# Mutations in a minibinder against an Acetobacteraceae ribosomal subunit interface protein

The target was the ribosomal subunit interface protein from Acetobacteraceae.

Target sequence: MRPTEDNAADSPNIAIHGHQMDVGEALRTHVTEKLTSVGEKYLGAQDMTARFSRTGHGGFACSVRIHAGRDLFFDGSAEAAEAPIAFNHALEHVAKQLRRRKRELREDKPVNPDKEGLL

Starting binder sequence: SKKEAKKLEREVSKSFEAMEEAVDERTFSMFGKIEQKKNLPLGMAVMDIYFKTMDFLRKREDEIRAAIREANQ

Predicted structure:
């Protein structure tokens, strides 16, 4: 693996770190693809971070943070026997928070009569 | 009425949230078995399907809620 590899073309808003472990190219590609997809589906996703470490049980831990606005941060973490699976679970937790936040914003918005006939 | 429409939209969102939780529960249970067998390609495929399913549910919820608003003008 090459730590200075410029496949970080997605890096302006995606950062991937390993703590005492190397993040291989296949894992880095998987993480980048999934974080890019989440960012496209949810307005305001600006910066996304995934951090990996080994557990004391021979598995992996992953934490994911998505910065979705000036002060909005969404965090999720998970452990699994394989690093890509730990990431997928951590991402699921974050995506669930984003879905709930979207529902909260819709319920808190005033009714806008000008928009009732538009879809 | 607008009050009735907003209540229906909330009920729709509760139903979709319940569906999402059921999918979460089933997917998590299945992953425990997949991880025990150390079948990474299958585990990755199931997670890909999971995320696509969640995206599908999100889009349908949005569409149904919009239809409720239109029908109750």
């Amino acid at each position: 693996m090459r730590p200075t590899e410029d496949n970080a073309a997605d890096s302006p808003n995606i950062a991937i770190h390993g703590h005492q472990m190397d993040v291989g190219e296949a894992l880095r590609t998987h993480v980048t693809e999934k974080l890019t997809s989440v960012g496209e589906k949810y307005l305001g996703a600006q910066d996304m971070t995934a951090r990996f470490s080994r557990t004391g049980h021979g598995g992996f831990a992953c934490s994911v943070r998505i910065h979705a606005g000036r002060d909005l941060f969404f965090d999720g973490s998970a452990e699994a026997a394989e690093a890509p699976i730990a990431f997928n679970h951590a991402l699921e937790h974050v995506a669930k928070q984003l879905r709930r936040r979207k529902r909260e914003l819709r319920e808190d918005k005033p009714v806008n009569p000008d928009k009732e006939g538009l879809l | 009425s607008k009050k009735e429409a907003k209540k229906l939209e909330r009920e729709v969102s509760k139903s979709f949230e319940a569906m999402e939780e059921a999918v979460d529960e089933r997917t998590f249970s299945m992953f425990g078995k997949i991880e025990q067998k150390k079948n990474l390609p299958l585990g990755m495929a199931v997670m890909d399907i999971y995320f696509k399913t969640m995206d599908f549910l999100r889009k349908r919820e949005d569409e149904i809620r919009a239809a409720i608003r239109e029908a109750n003008q």

Nothing was measured experimentally; all structures and outcomes described here were computed predictions.

## Design 1: R58E

In the starting binder, R58 on helix 2 lay against target Y42 and near the like charge of target K102. With R58E, predicted binding improved. The glutamate formed salt bridges with target K41 and K102 and touched target R99, so the gain probably came from turning repulsion into attraction. This design became the template, the best so far and the basis for further mutations.

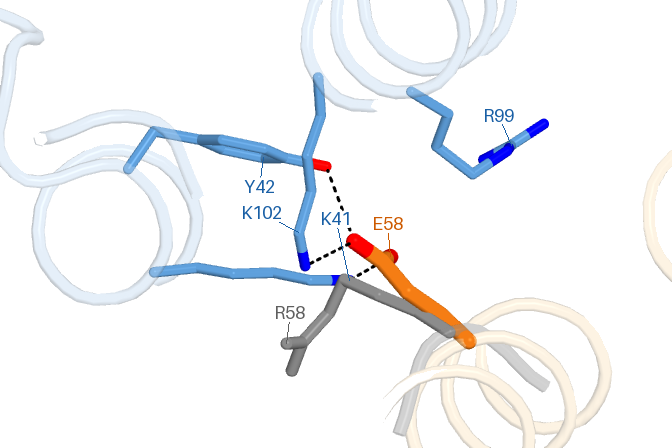
R58E, with the old side chain in gray, the new one in orange, and target K41, Y42, R99 and K102 in blue. Here and below, any dashes link polar atoms that lie close in one sampled model; the text goes by what most predictions agree on, which may be fewer bonds.

## Design 2: E35P and L40E

E35P replaced a helix 1 glutamate that grazed target I85 and H89, and L40E a helix 2 leucine resting on target E82 and I85. Predicted affinity decreased, and the template was retained. P35 made no lasting contact, while E40 placed a negative charge beside target E82. Either that repulsion or proline's disturbance of the helix could have been responsible.

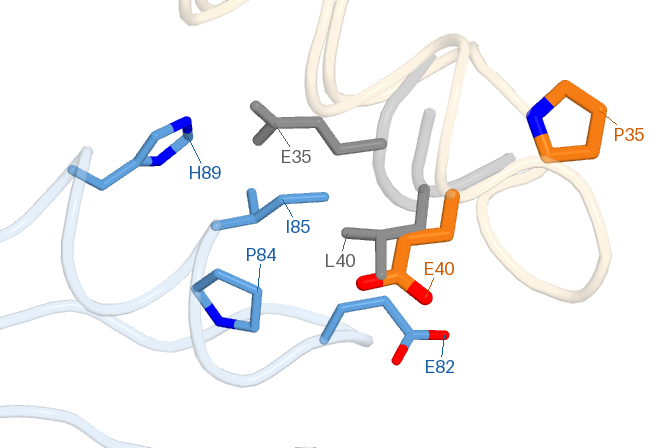
L40E and E35P, shown with target E82, P84, I85 and H89.

## Design 3: E21D

E21D shortened a helix 1 side chain that had no consistent target contact in the template. Predicted binding was essentially unchanged. D21 paired with target K96, and binder E17 with target R100, but exposed salt bridges like these may add little because water competes for the charges. The mutation was not kept.

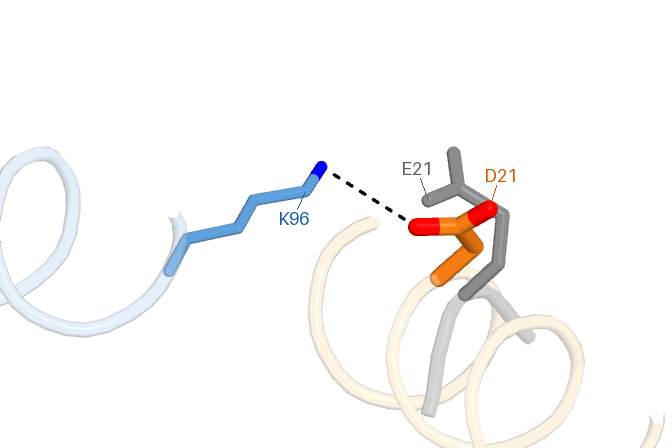
E21D beside target K96.

## Design 4: E58K

E58K reversed the charge of the binder glutamate that bridged target K41 and K102. The design was predicted to bind much more weakly and was discarded. It could not be placed reliably on the target, so its contacts were unknown. As both lysine and arginine fared worse than glutamate, repulsion from the target's lysines was the likely cause.

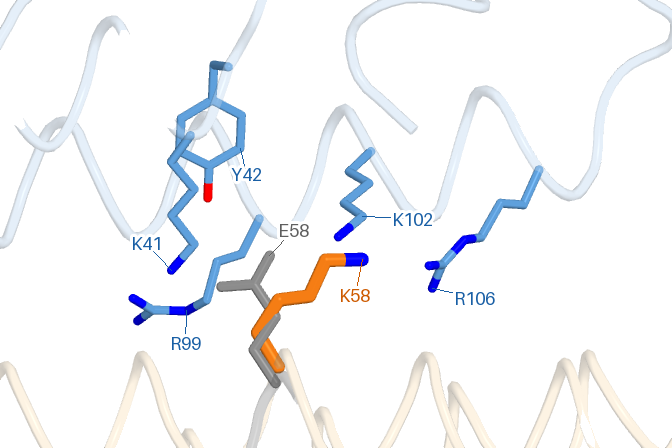
E58K superimposed on the template's pose, with target K41, Y42, R99, K102 and R106.

## Design 5: D55F

On helix 2, D55F put an aromatic ring in place of an aspartate paired with target K41. The mutation was predicted to be harmful and was dropped. F55 still lay against the lysine, but nonpolar contact apparently could not make up for the lost salt bridge.

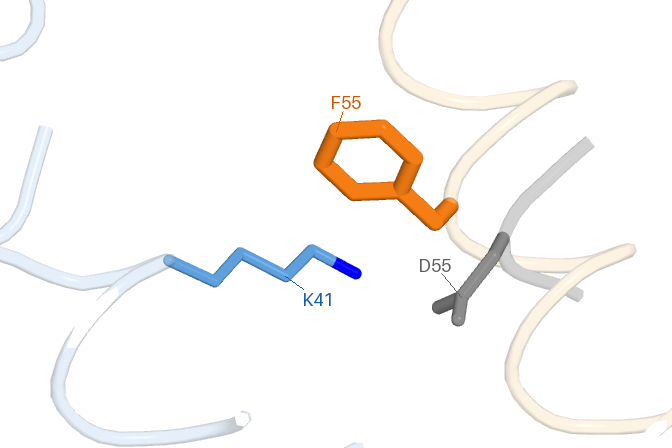
D55F next to target K41.

## Design 6: E58D and E61S

E58D shortened the helix 2 glutamate that reached target K41, R99 and K102, while E61S removed a nearby charge paired with target R103 and R106. Predicted binding was reduced, so the template stood. D58 retained only the bridge to target K102, and S61 had no stable partner. Both mutations plausibly weakened the hold on this basic surface, though their effects were not separated.

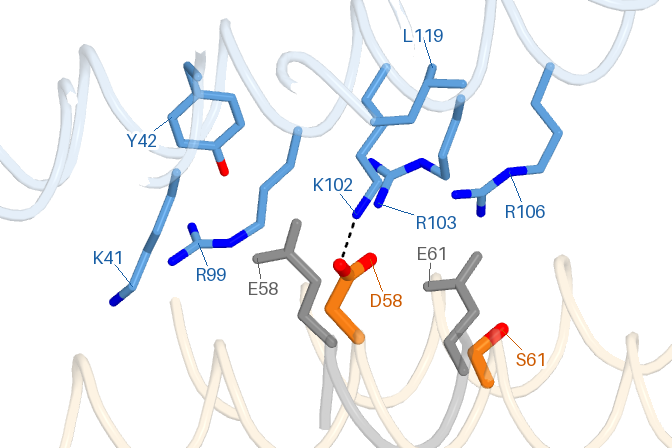
E58D and E61S among target residues including K41, K102, R103 and R106.

## Design 7: F16D and M47T

F16D altered a helix 1 residue that only brushed target R103, and M47T a helix 2 residue lying against target N88. The pair was predicted to bind more weakly and was set aside. T47 hydrogen-bonded to target N88, D16 made no persistent contact, and binder R10 lost its salt bridge to target E107. Losing bulky nonpolar side chains may have loosened the binder's own packing, but neither mutation could be singled out.

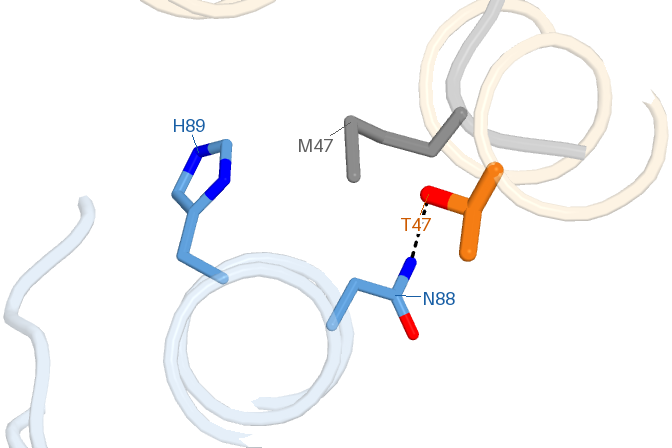
M47T with target N88 and H89.

## Design 8: E17A

E17A trimmed a helix 1 glutamate in marginal contact with target R103. The change was predicted to be harmless, although it offered no advantage and was not adopted. A17 sat against that arginine, and binder E21 gained a salt bridge to target K96. The charge at position 17 therefore seemed dispensable.

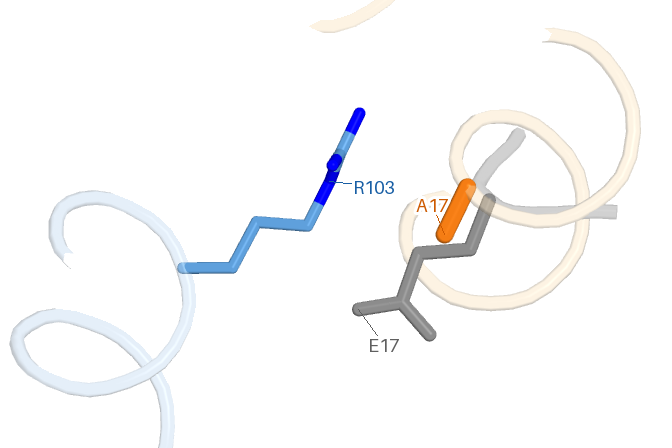
E17A alongside target R103.

## Design 9: D24E and L40P

D24E lengthened a helix 1 aspartate that paired with target K96 but lay near the acidic target E92. L40P replaced the leucine touching target E82 and I85. Predicted affinity stayed about level, and neither mutation was kept. E24 preserved the same mix of attraction and repulsion, while P40 still touched target E82 but not I85. Leucine was apparently not essential at position 40.

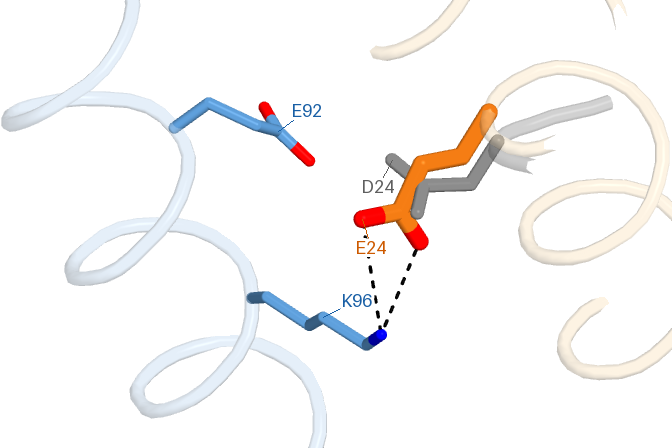
D24E with target E92 and K96.

## Design 10: F16E

F16E placed a glutamate on helix 1 where phenylalanine had made only glancing contact with target R103. Predicted affinity decreased sharply, and the template was retained. E16 scarcely reached target R106, and salt bridges disappeared between binder R10, E58 and E61 and target E107, K102 and R103, respectively. Losses on both helices suggested that F16 supported their arrangement, which would also fit the result of the design containing F16D.

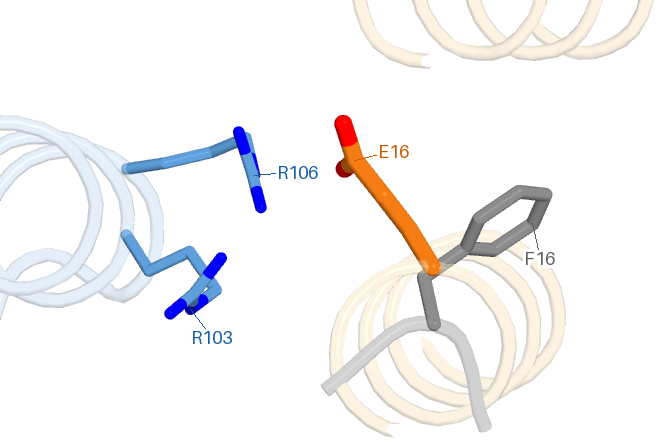
F16E near target R103 and R106.

## Design 11: K6G and E20W

On helix 1, K6G removed a lysine that skimmed target R106, and E20W replaced a glutamate paired with target R99 and R103. Together they were predicted to be harmful and were not carried forward. W20 lay against both arginines without the salt bridges, G6 had no regular contact, and binder R10 parted from target E107. Lost charge pairing or a helix destabilized by glycine could have explained the decline.

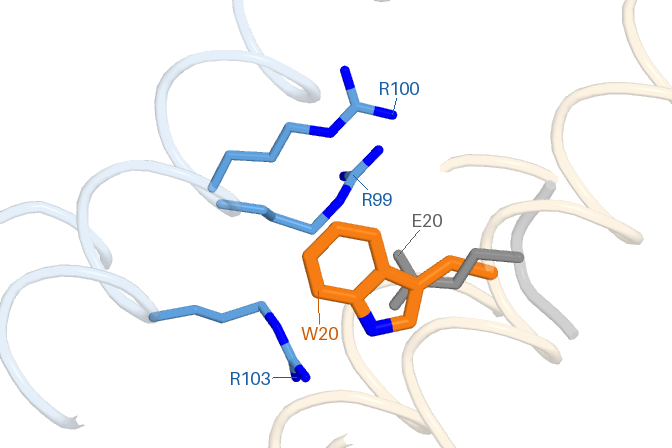
E20W with target R99, R100 and R103.

## Design 12: Y50H

Y50H exchanged a helix 2 tyrosine that rested on target E92 and hydrogen-bonded to it. The design was predicted to bind much more tightly and became the template. H50 made the same kinds of contact. Elsewhere, binder E20 and F51 gained packing against target R99 and K34, respectively, while binder R10 and E61 lost bridges to target E107 and R106. The smaller ring may have let the helix seat better, but the contacts did not explain so large a gain.

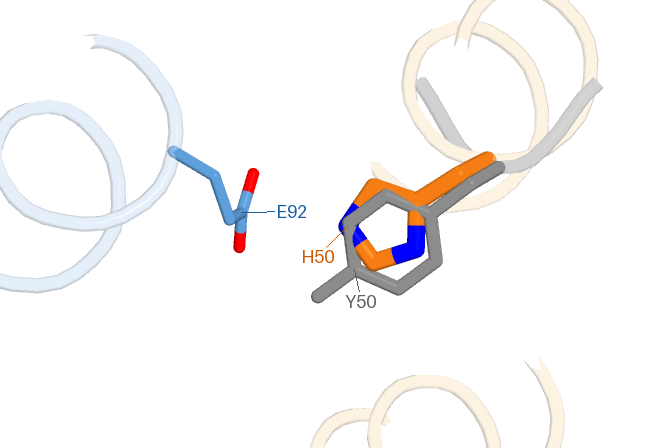
Y50H beside target E92.

## Design 13: E20D

E20D shortened the helix 1 glutamate that lay along target R99 and formed salt bridges with target R99 and R103. Predicted binding was about the same, and E20 was retained. D20 kept both bridges while giving up the packing, which suggested that charge mattered more than length here.

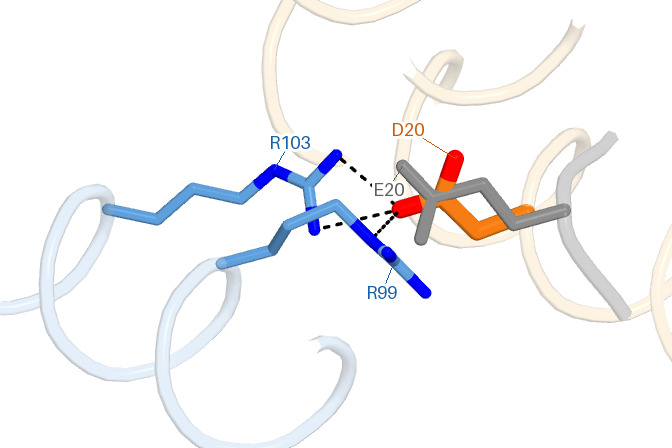
E20D with target R99 and R103.

## Design 14: D24K and D48E

D24K reversed a negative charge on helix 1 close to target E92, and D48E extended a helix 2 aspartate paired with target K34. Predicted affinity increased, and both mutations entered the template. K24 leaned on target E92, although it was near the like charge of target K96, and E48 maintained its salt bridge. Binder F28 also settled against target H89 and E92. Relief of repulsion at target E92 or a better reach to target K34 may have helped; neither mutation was tested alone.

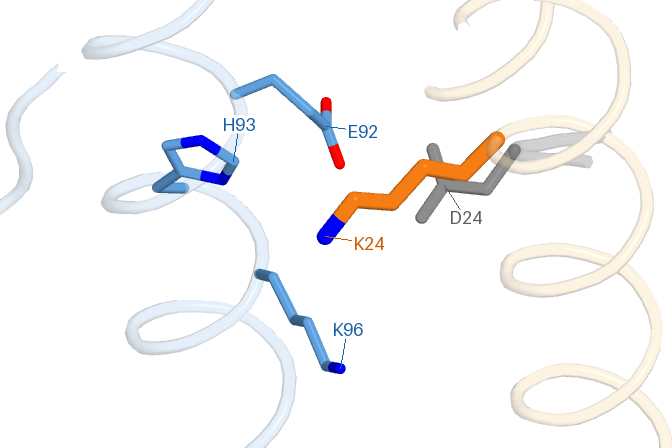
D24K with target E92, H93 and K96.

## Design 15: H50R and F51D

On helix 2, H50R replaced the histidine hydrogen-bonded to target E92, and F51D the phenylalanine nestled among target K34, N88, L91 and E92. Predicted binding was greatly reduced, and the pair was discarded. R50 hydrogen-bonded to the backbone of target N88 instead. D51 paired with target K34 but lost target L91 and brought a negative charge near target E92. Binder F28 and F31 lost contacts too. Removing the aromatic ring was a plausible cause, although the long arginine may have contributed.

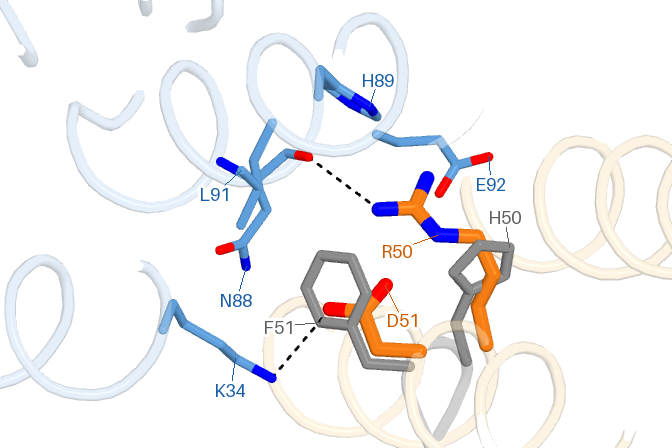
F51D and H50R among target K34, N88, H89, L91 and E92.

## Design 16: R65I

R65I replaced an arginine late in helix 2 that lay against the similarly charged target R106. Predicted affinity was little changed, and the template stayed as it was. I65 kept the packing, and binder S13 gained a hydrogen bond to target R106. Binder R69 now lay near that same arginine, perhaps offsetting any relief of repulsion.

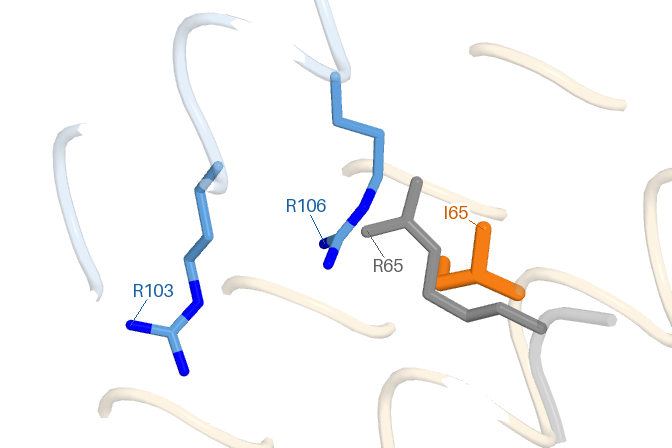
R65I with target R103 and R106.

## Design 17: F31V and R65I

F31V shrank a helix 1 residue touching target I85 and H89, and was combined with R65I at the position facing target R106. This design was predicted to bind more tightly, and both mutations were kept. V31 and I65 preserved those contacts, while binder E35 left target A80 to lie against target I85 and hydrogen-bond to the backbone of target E82. Since R65I alone had been neutral, F31V probably made the difference, at least in this combination, perhaps by letting the end of helix 1 fit more closely.

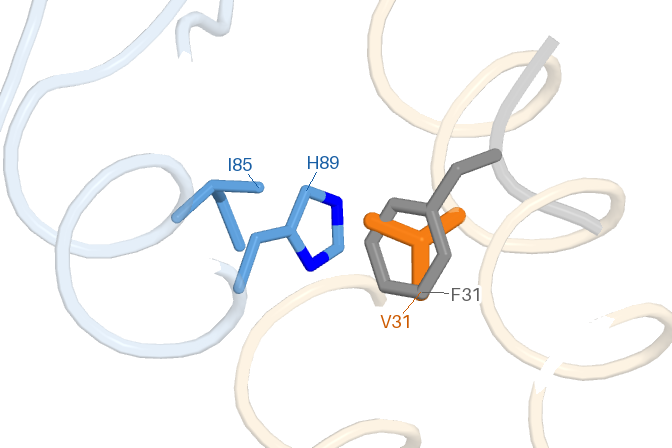
F31V beside target I85 and H89.

## Combined mutations: D24K, F31V, D48E, Y50H, R58E and R65I

Design 17 was the best overall. Its interface was modelled with confidence, and it was predicted to bind much more tightly than the starting binder.

Final binder sequence: SKKEAKKLEREVSKSFEAMEEAVKERTFSMVGKIEQKKNLPLGMAVMEIHFKTMDFLEKREDEIIAAIREANQ

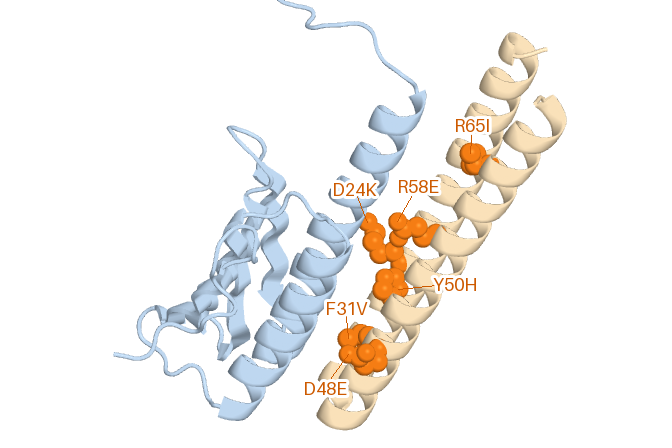
The final complex, with the target in pale blue, the binder in pale orange, and side chains that differ from the start as orange spheres.

The predictions favored acidic binder residues facing the target's basic surface of K41, R99, K102, R103 and R106. Glutamate at position 58 and aspartate at 55 had the most direct support, with E61 and D62 extending the network and either acid serving at 20. Binder E48 paired separately with target K34.

Against the target stretch from P84 to H93, the predictions favored mostly nonpolar packing, supplied by binder F28, V31, L40, M44, M47 and F51. Smaller side chains were preferred in places: histidine over tyrosine at 50, opposite target E92, and probably valine over phenylalanine at 31. Lysine at 24 was favorable in combination with E48.

The predictions argued against a positive charge at binder position 58, phenylalanine at 55, and an acid in place of F16, even though F16 hardly met the target. Paired mutations gave less certain grounds for avoiding acids at 40 or 51, near target E82 and E92, and for keeping the charges at 20 and 61.